User: What surface does a minibinder cover on this IPExxxVDY family protein from Flavobacteriaceae?

Target: MLFIDSIPYKLGSTFEAISIDLQLVKHFTENLSLYRSYRSSEIYLFGKMFESVCYLWFHNNTLDIVDYVFHKSHYVFIKDSINEELPLEYNLRQDPNINEVRPYTYFNKTAISLVELKREYFKLQVSSIPSMPLIKTD

Starting binder: MSFDDDILEDLERRAAIYFRRRLAYLYRRVARLSSSKDPRDRRAIDRMIREIRNILEYLRDLR

Modelled complex:
Amino acid sequence: MLFIDSIPYKLGSTFEAISIDLQLVKHFTENLSLYRSYRSSEIYLFGKMFESVCYLWFHNNTLDIVDYVFHKSHYVFIKDSINEELPLEYNLRQDPNINEVRPYTYFNKTAISLVELKREYFKLQVSSIPSMPLIKTD
Amino acid sequence: MSFDDDILEDLERRAAIYFRRRLAYLYRRVARLSSSKDPRDRRAIDRMIREIRNILEYLRDLR
């Protein structure tokens, strides 16, 4: 998948391989930690440069989830660009069984979703954990 | 400038469900490996049991 290759943090990498540019946000347990990247106030995706803040989730010292926060003005472009790179049958789709608008696909061992945030932002989430984006909330 | 609170809110809203599903996976994996005599599998079991304990402690502390 082409845009995944443009992300500078590779799923499955160890924390030690990446850690120089990361600031700890929270240890949830000794097995799950969230970091913010100092490096990424910008990312080049889909032939464009975007302002974006990057968060990295490490599970057992392994990078399992990458989140990129974007302003909502980029939502349609990013969604359409992701879908253009995917086979048609793997385009982002909404699970009718969850109440949250969270277009999602699982392709080539990677879960990809768009998640609305507060204050006119959303995040692009790429994950090696297919169930994380589909976890229902009550 | 930072989105820490928004990202944490998303995860914490989902955390209990995520961790319960993770526990189910870990219990199944420990059961599958429980009869193995391979030292690598036994070390993996030890790590998984520690993760189980950490998750249970986290879920208890949420109350």

Advisor: The modelled site is a face of strands and neighbouring loops, mixing hydrophobic, polar and charged side chains. All structures and binding effects here are computed, not measured. The two-helix starting binder has no reliable placement and is our first reference, meaning the best design so far.

User: What does M1N do, in the binder's opening loop?

Advisor: Met1 has no dependable contacts, and the change is expected to make no difference. With Asn1 the binder's position remains uncertain, so the reference stays.

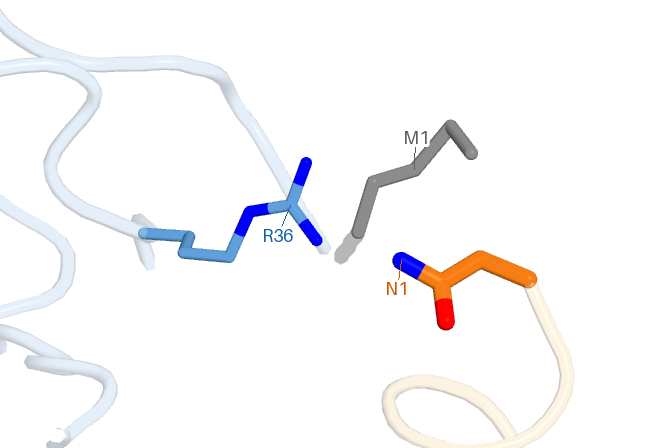
M1N near target Arg36, with the old binder overlaid on the new pose, the old side chain gray, the new one orange and target residues blue. The close-ups each come from a single predicted structure, whose polar contacts are dashed; the description keeps to bonds found in a majority of the models.

User: What about M1N/R14Q? Arg14, in the first helix, has no defined partners either.

Advisor: This pair is expected to enhance affinity greatly, and it becomes the reference. Asn1 makes no lasting contact, while Gln14 grazes the target's Arg102, Val115 and Lys123. Since M1N alone is neutral, R14Q probably accounts for the gain, perhaps by removing a positive charge from a positive neighbourhood.

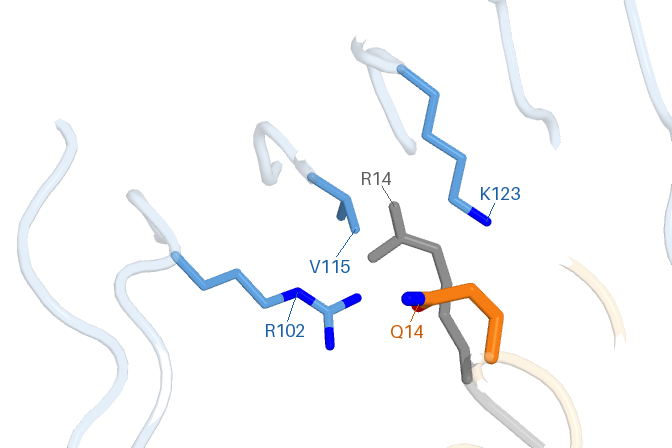
R14Q with target Arg102, Val115 and Lys123, the old binder overlaid on the new pose.

User: Ile17, in the same helix, brushes the target's Ile98, Arg102 and Leu134. How does I17A fare?

Advisor: It is expected to hurt, so Ile17 stays. Alanine loses those light contacts, and the binder's Arg13 ends up near the target's Lys118. That meeting of like charges may contribute in this pose.

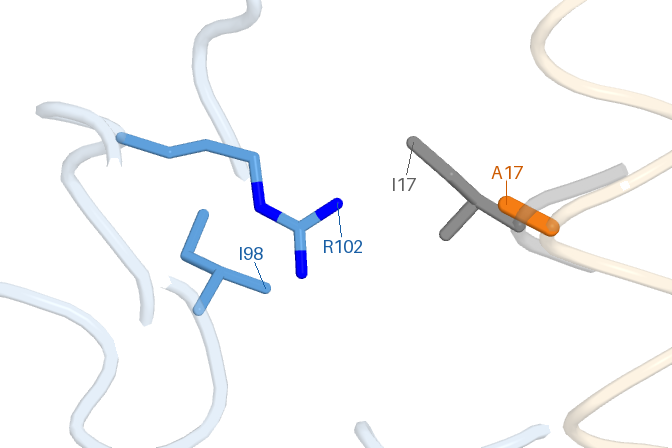
I17A with target Ile98 and Arg102.

User: And I17L/E51K? Glu51, in the second helix, lies against the target's Asn31 and His59 and hydrogen-bonds to the histidine.

Advisor: A large reduction in affinity is expected, and both changes are dropped. Neither new residue keeps a stable contact, the binder shifts, and its Arg50 and Asn54 let go of the target's Glu30. Reversing the charge at 51 is a plausible cause, but this design cannot separate the changes.

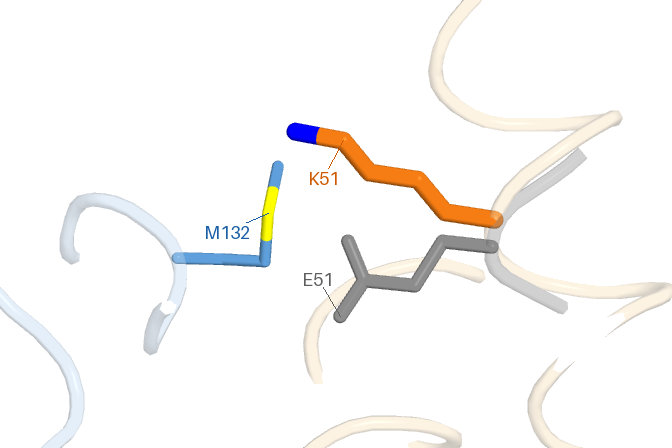
E51K with target Met132, the old binder overlaid on the new pose.

User: What happens with D10W/N54L?

Advisor: The binder's Asp10 rests on the target's Leu117 and Lys118, hydrogen-bonding to the lysine's backbone. Asn54 meets the target's Thr29 and hydrogen-bonds to Glu30 and Asn31. Replacing both is expected to hurt, leaving the reference unchanged. Trp10 still touches Leu117 and Lys118, and Leu54 touches Glu30, but their hydrogen bonds are gone. Either loss could outweigh a new salt bridge from binder Arg22 to target Asp64.

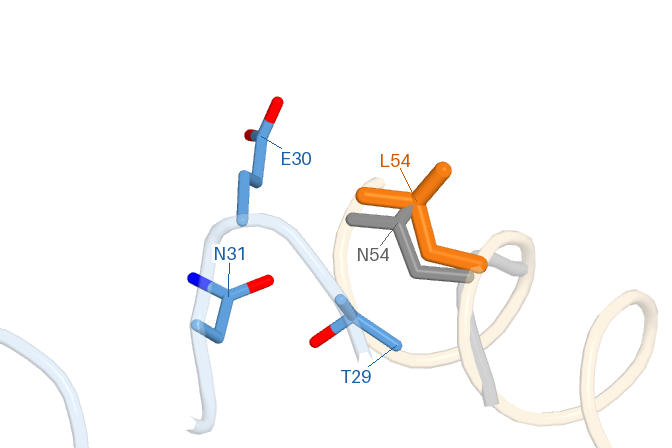
N54L with target Thr29, Glu30 and Asn31.

User: Leu11, in the first helix, nestles against the target's Leu34, Tyr55 and Trp57. What does L11M do?

Advisor: Affinity is expected to stay about level, and Leu11 remains. Methionine keeps those neighbours and also reaches the target's Asp67. This hydrophobic patch apparently accepts either nonpolar side chain.

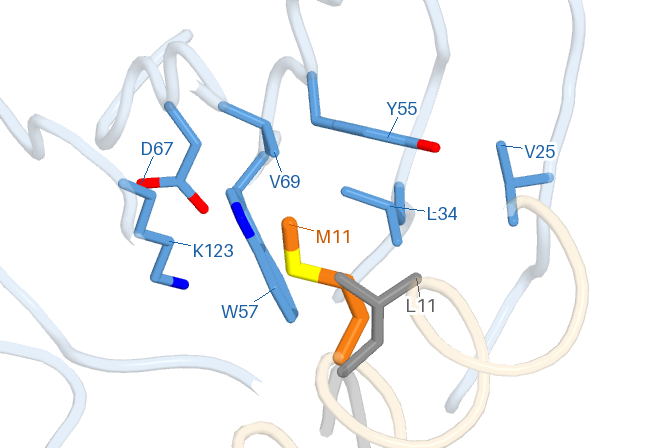
L11M with target Leu34, Tyr55, Trp57 and Asp67.

User: What about D10Y, at the aspartate that bonds to the target's Lys118 backbone?

Advisor: That is expected to hurt badly, so it is set aside. Tyr10 touches only Leu117, and the binder's Glu9 loses its salt bridge to Lys118. As with tryptophan, a bulky ring seems a poor substitute for a compact hydrogen-bonding group here.

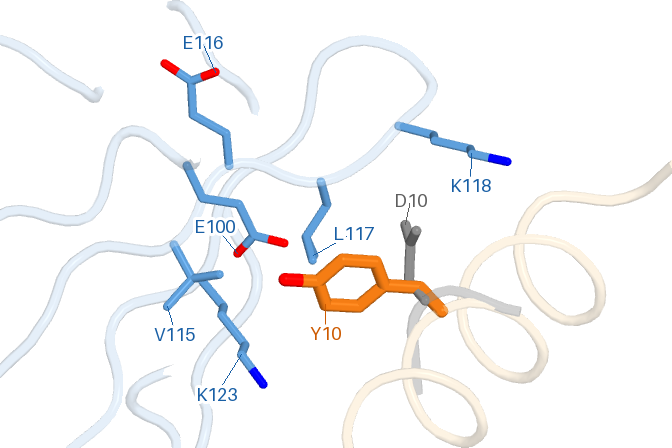
D10Y with target Leu117, Lys118 and Lys123.

User: Phe19, further along that helix, sits against the target's Phe28, Thr29 and Leu32. How does F19Q compare?

Advisor: It is expected to enhance affinity substantially and joins the reference. Gln19 touches only Leu32, while the binder's Gln14 now meets the target's Trp57 and Asn54 loses its hydrogen bond to target Glu30. These contacts do not readily explain so large a gain; removing the ring may let the helix settle better.

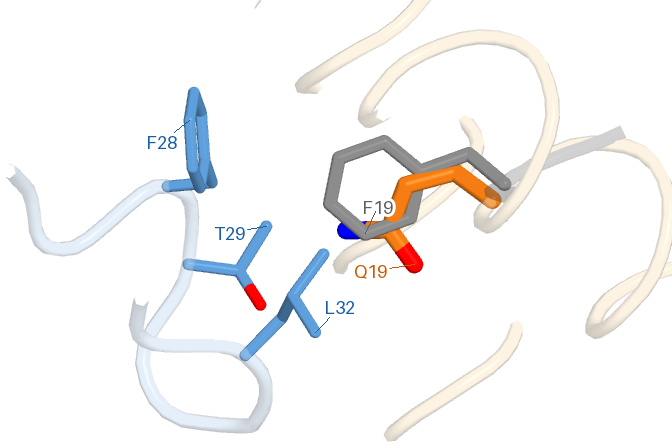
F19Q with target Phe28, Thr29 and Leu32.

User: Leu8, early in the first helix, has no consistent partner. What comes of L8M?

Advisor: The change is expected to help, and this design becomes the reference. Met8 reaches the target's Val25, probably thanks to its longer, flexible chain. Nearby, binder Asp6 meets target Lys118, Ile7 meets Val69, and Asp10 forms a salt bridge with Lys123. In exchange, binder Phe3 and Asp4 release target Tyr55, and Asp4 loses its salt bridge to Arg36.

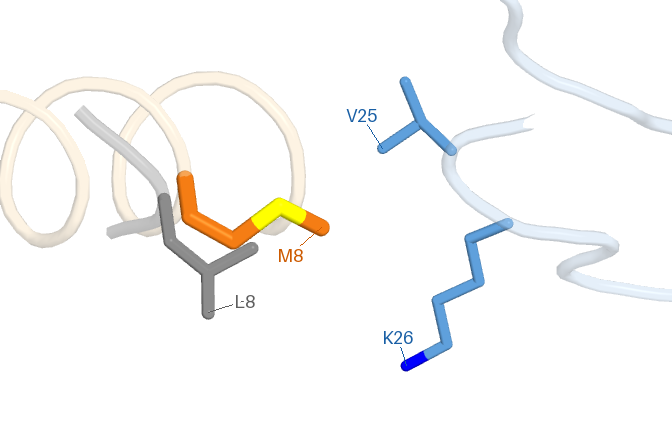
L8M with target Val25 and Lys26.

User: What about E12N/I17A? Glu12 forms a salt bridge with the target's Lys26, and Ile17 now skims its Met132, Leu134 and Ile135.

Advisor: Little net effect is expected, so neither is adopted. Asn12 hydrogen-bonds to Lys26, Ala17 loses contact, and the binder's Gln14 gains hydrogen bonds to target Asp67 and Lys123. Those may offset the earlier cost of I17A, or Ile17 may matter less in this reference.

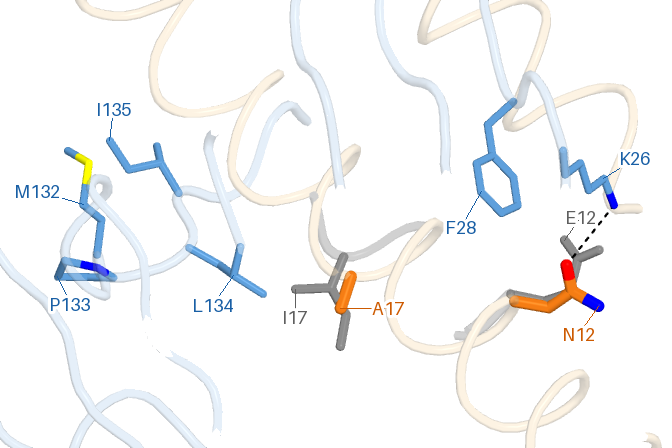
E12N/I17A with target Lys26, Met132, Leu134 and Ile135.

User: Asp10 now lies on the target's Leu117 and pairs with its Lys123. What does D10H do?

Advisor: It is expected to be roughly neutral, and Asp10 stays. His10 touches both residues and hydrogen-bonds to Lys123, though binder Ile7 leaves target Val69. Unlike the larger rings tried on an earlier reference, histidine keeps a polar link, which may matter more than the negative charge.

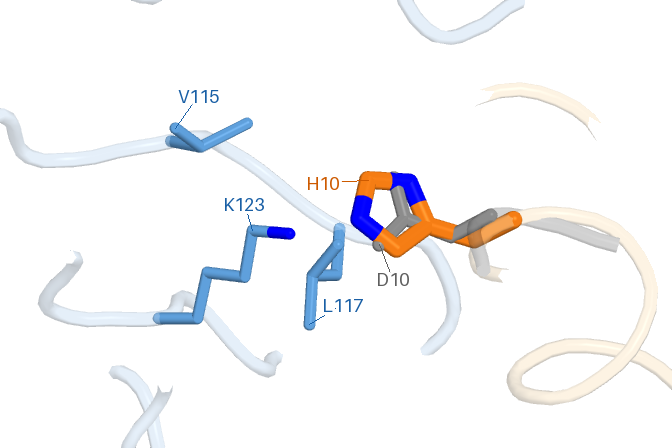
D10H with target Val115, Leu117 and Lys123.

User: And S2N, where the loop residue Ser2 just reaches the target's Arg119?

Advisor: No appreciable change in affinity is expected, so the reference stands. Asn2 makes fuller contact with Arg119, but a contact from this presumably mobile end seems to add little.

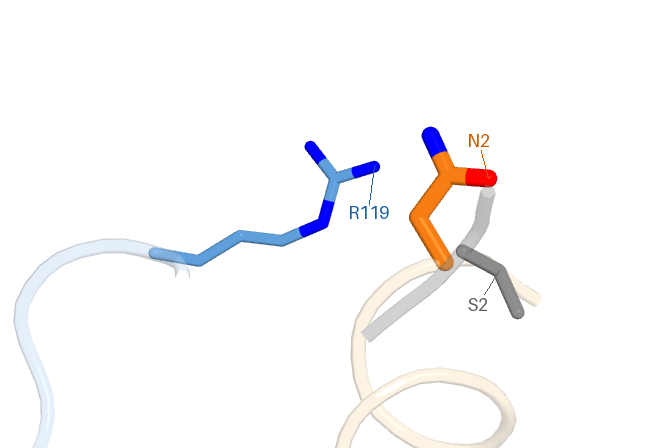
S2N with target Arg119.

User: Arg50, in the second helix, forms a salt bridge with the target's Glu30. How about R50K?

Advisor: The swap is expected neither to help nor to hurt, and Arg50 is retained. Lysine preserves the bridge, suggesting either positive side chain serves. Elsewhere, binder Gln14 gains a hydrogen bond to target Lys123.

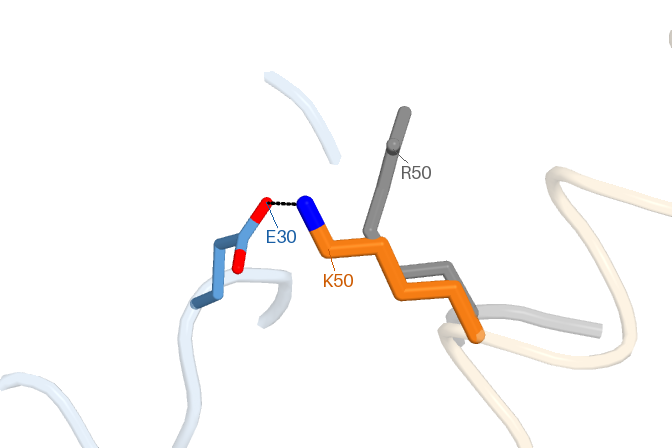
R50K with target Glu30.

User: In this reference, Gln19 hydrogen-bonds to the target's Thr29 and leans on Leu32. What does Q19N do?

Advisor: Expected affinity hardly moves, and Gln19 stays. The shorter Asn19 only grazes target Phe28, Thr29 and Leu32, without the hydrogen bond. The advantage over phenylalanine may therefore come from shedding bulk more than from that bond.

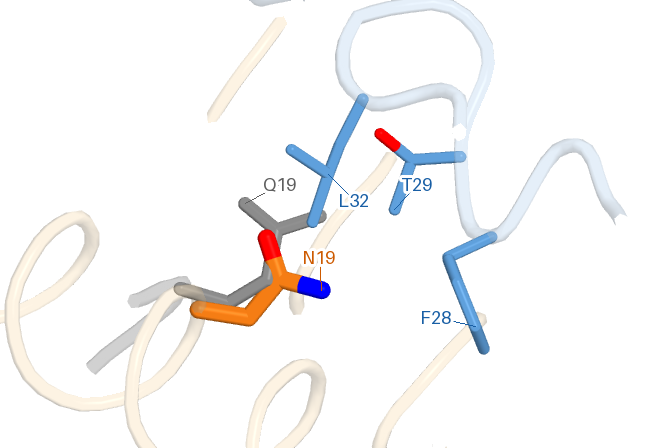
Q19N with target Phe28, Thr29 and Leu32.

User: What about N1S/Q14I?

Advisor: The binder's Asn1 now has a backbone hydrogen bond with target Arg119, while Gln14 lies against Trp57 and hydrogen-bonds to Gln125. Together the changes are expected to reduce affinity, and neither is kept. Ser1 bonds to target Arg36 instead, and Ile14 touches Trp57 and Lys123 but cannot hydrogen-bond through its side chain. Binder Asp4 regains target Arg36 and Tyr55, while Asp6, Ile7 and Met8 lose contacts. Either the lost polar group or this rearrangement could be responsible.

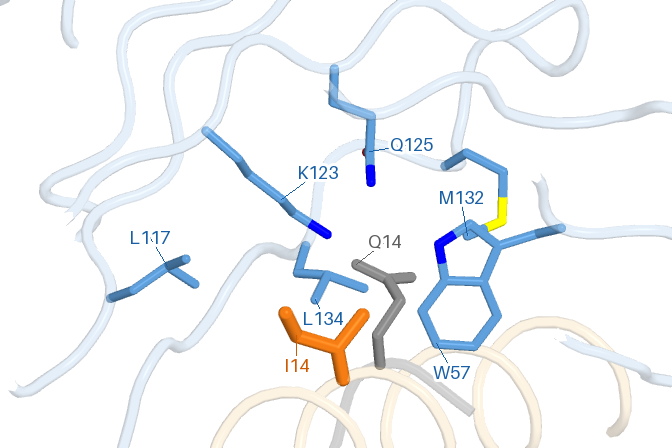
Q14I with target Trp57, Lys123 and Gln125.

User: Glu9, in the first helix, forms a salt bridge with the target's Lys118. How does E9I fare?

Advisor: It is expected to leave affinity much the same, so Glu9 remains. Ile9 has no lasting contact with the target. The bridge appears dispensable, perhaps because water competes for these charges.

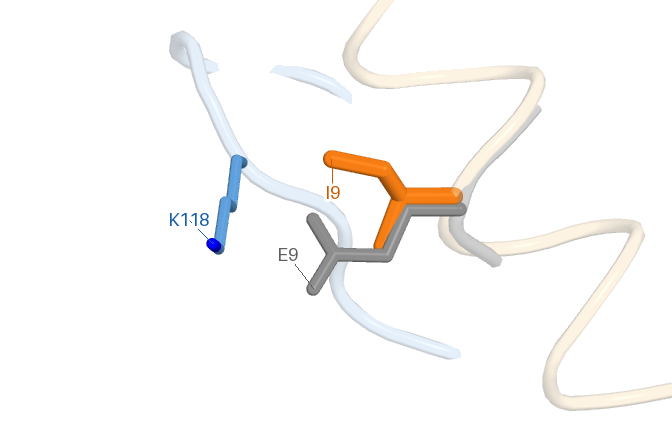
E9I with target Lys118.

User: What does Y18A do? Tyr18, also in the first helix, contacts the target's Leu32, His59, Ile65, Ile129 and Met132 and hydrogen-bonds to Asp64.

Advisor: Trimming it is expected to hurt, and the tyrosine stays. Ala18 only brushes His59 and Ile65, so it probably leaves a hollow that the ring fills. The binder's first residues also rearrange: Asp4 pairs with target Arg36, while Asp6, Ile7 and Met8 lose contacts.

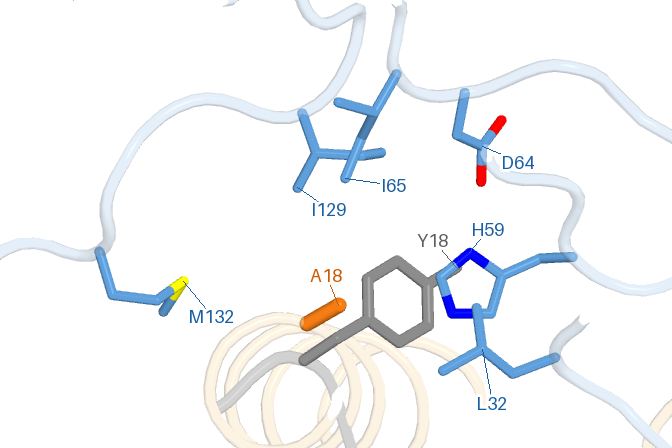
Y18A with target Leu32, His59, Asp64, Ile65, Ile129 and Met132.

User: And E51N, at the glutamate that touches the target's Asn31 and hydrogen-bonds to His59?

Advisor: This is expected to reduce affinity sharply, so the reference holds. Asn51 keeps Asn31 but loses His59, and a new contact from binder Glu12 to target Phe28 does not compensate. Glutamate's reach and negative charge probably suit the histidine, which also fits the result with I17L/E51K.

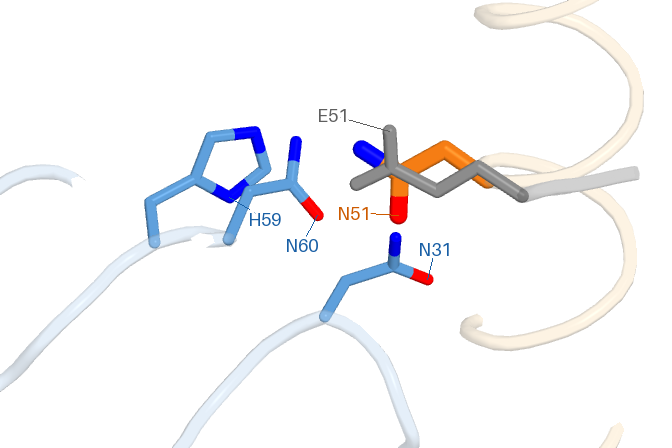
E51N with target Asn31, His59 and Asn60.

User: Which design comes out best overall?

Advisor: The one carrying M1N/L8M/R14Q/F19Q. It has a confidently modelled interface and is expected to bind far better than the start.

Its sequence: NSFDDDIMEDLERQAAIYQRRRLAYLYRRVARLSSSKDPRDRRAIDRMIREIRNILEYLRDLR

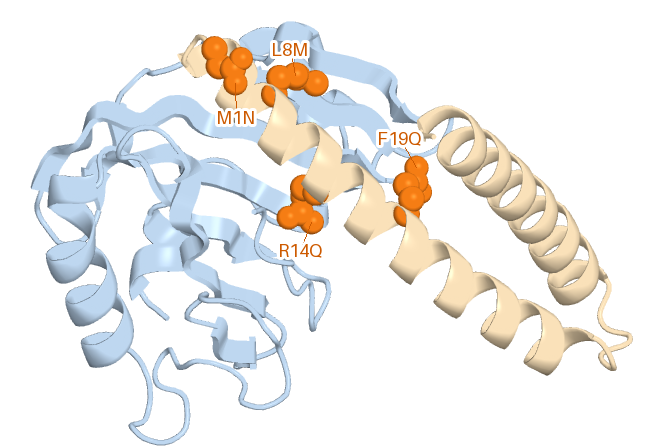
The whole final complex, with the target pale blue, the binder pale orange and side chains that differ from the start as orange spheres.

User: So what does this target want from a binder?

Advisor: The predictions favor a first helix that covers the hydrophobic patches on the strands. That means methionine at binder position 8 for target Val25, leucine or methionine at 11 for Leu34, Tyr55 and Trp57, and tyrosine at 18 to fill the space by Leu32, Ile65 and Met132 while bonding to Asp64.

Around these, they favor polar side chains: aspartate or histidine at 10 for target Lys123, glutamine at 14 beside Trp57 and Gln125, and glutamine or asparagine at 19. On the second helix, glutamate at 51 is favored for target His59, and either arginine or lysine at 50 pairs with Glu30. Positions 2 and 9 look tolerant.

They argue against large aromatic rings at 10 and 19, arginine at 14, alanine at 18, and asparagine or probably lysine at 51. Alanine at 17 is a risk that seems to depend on the rest of the binder.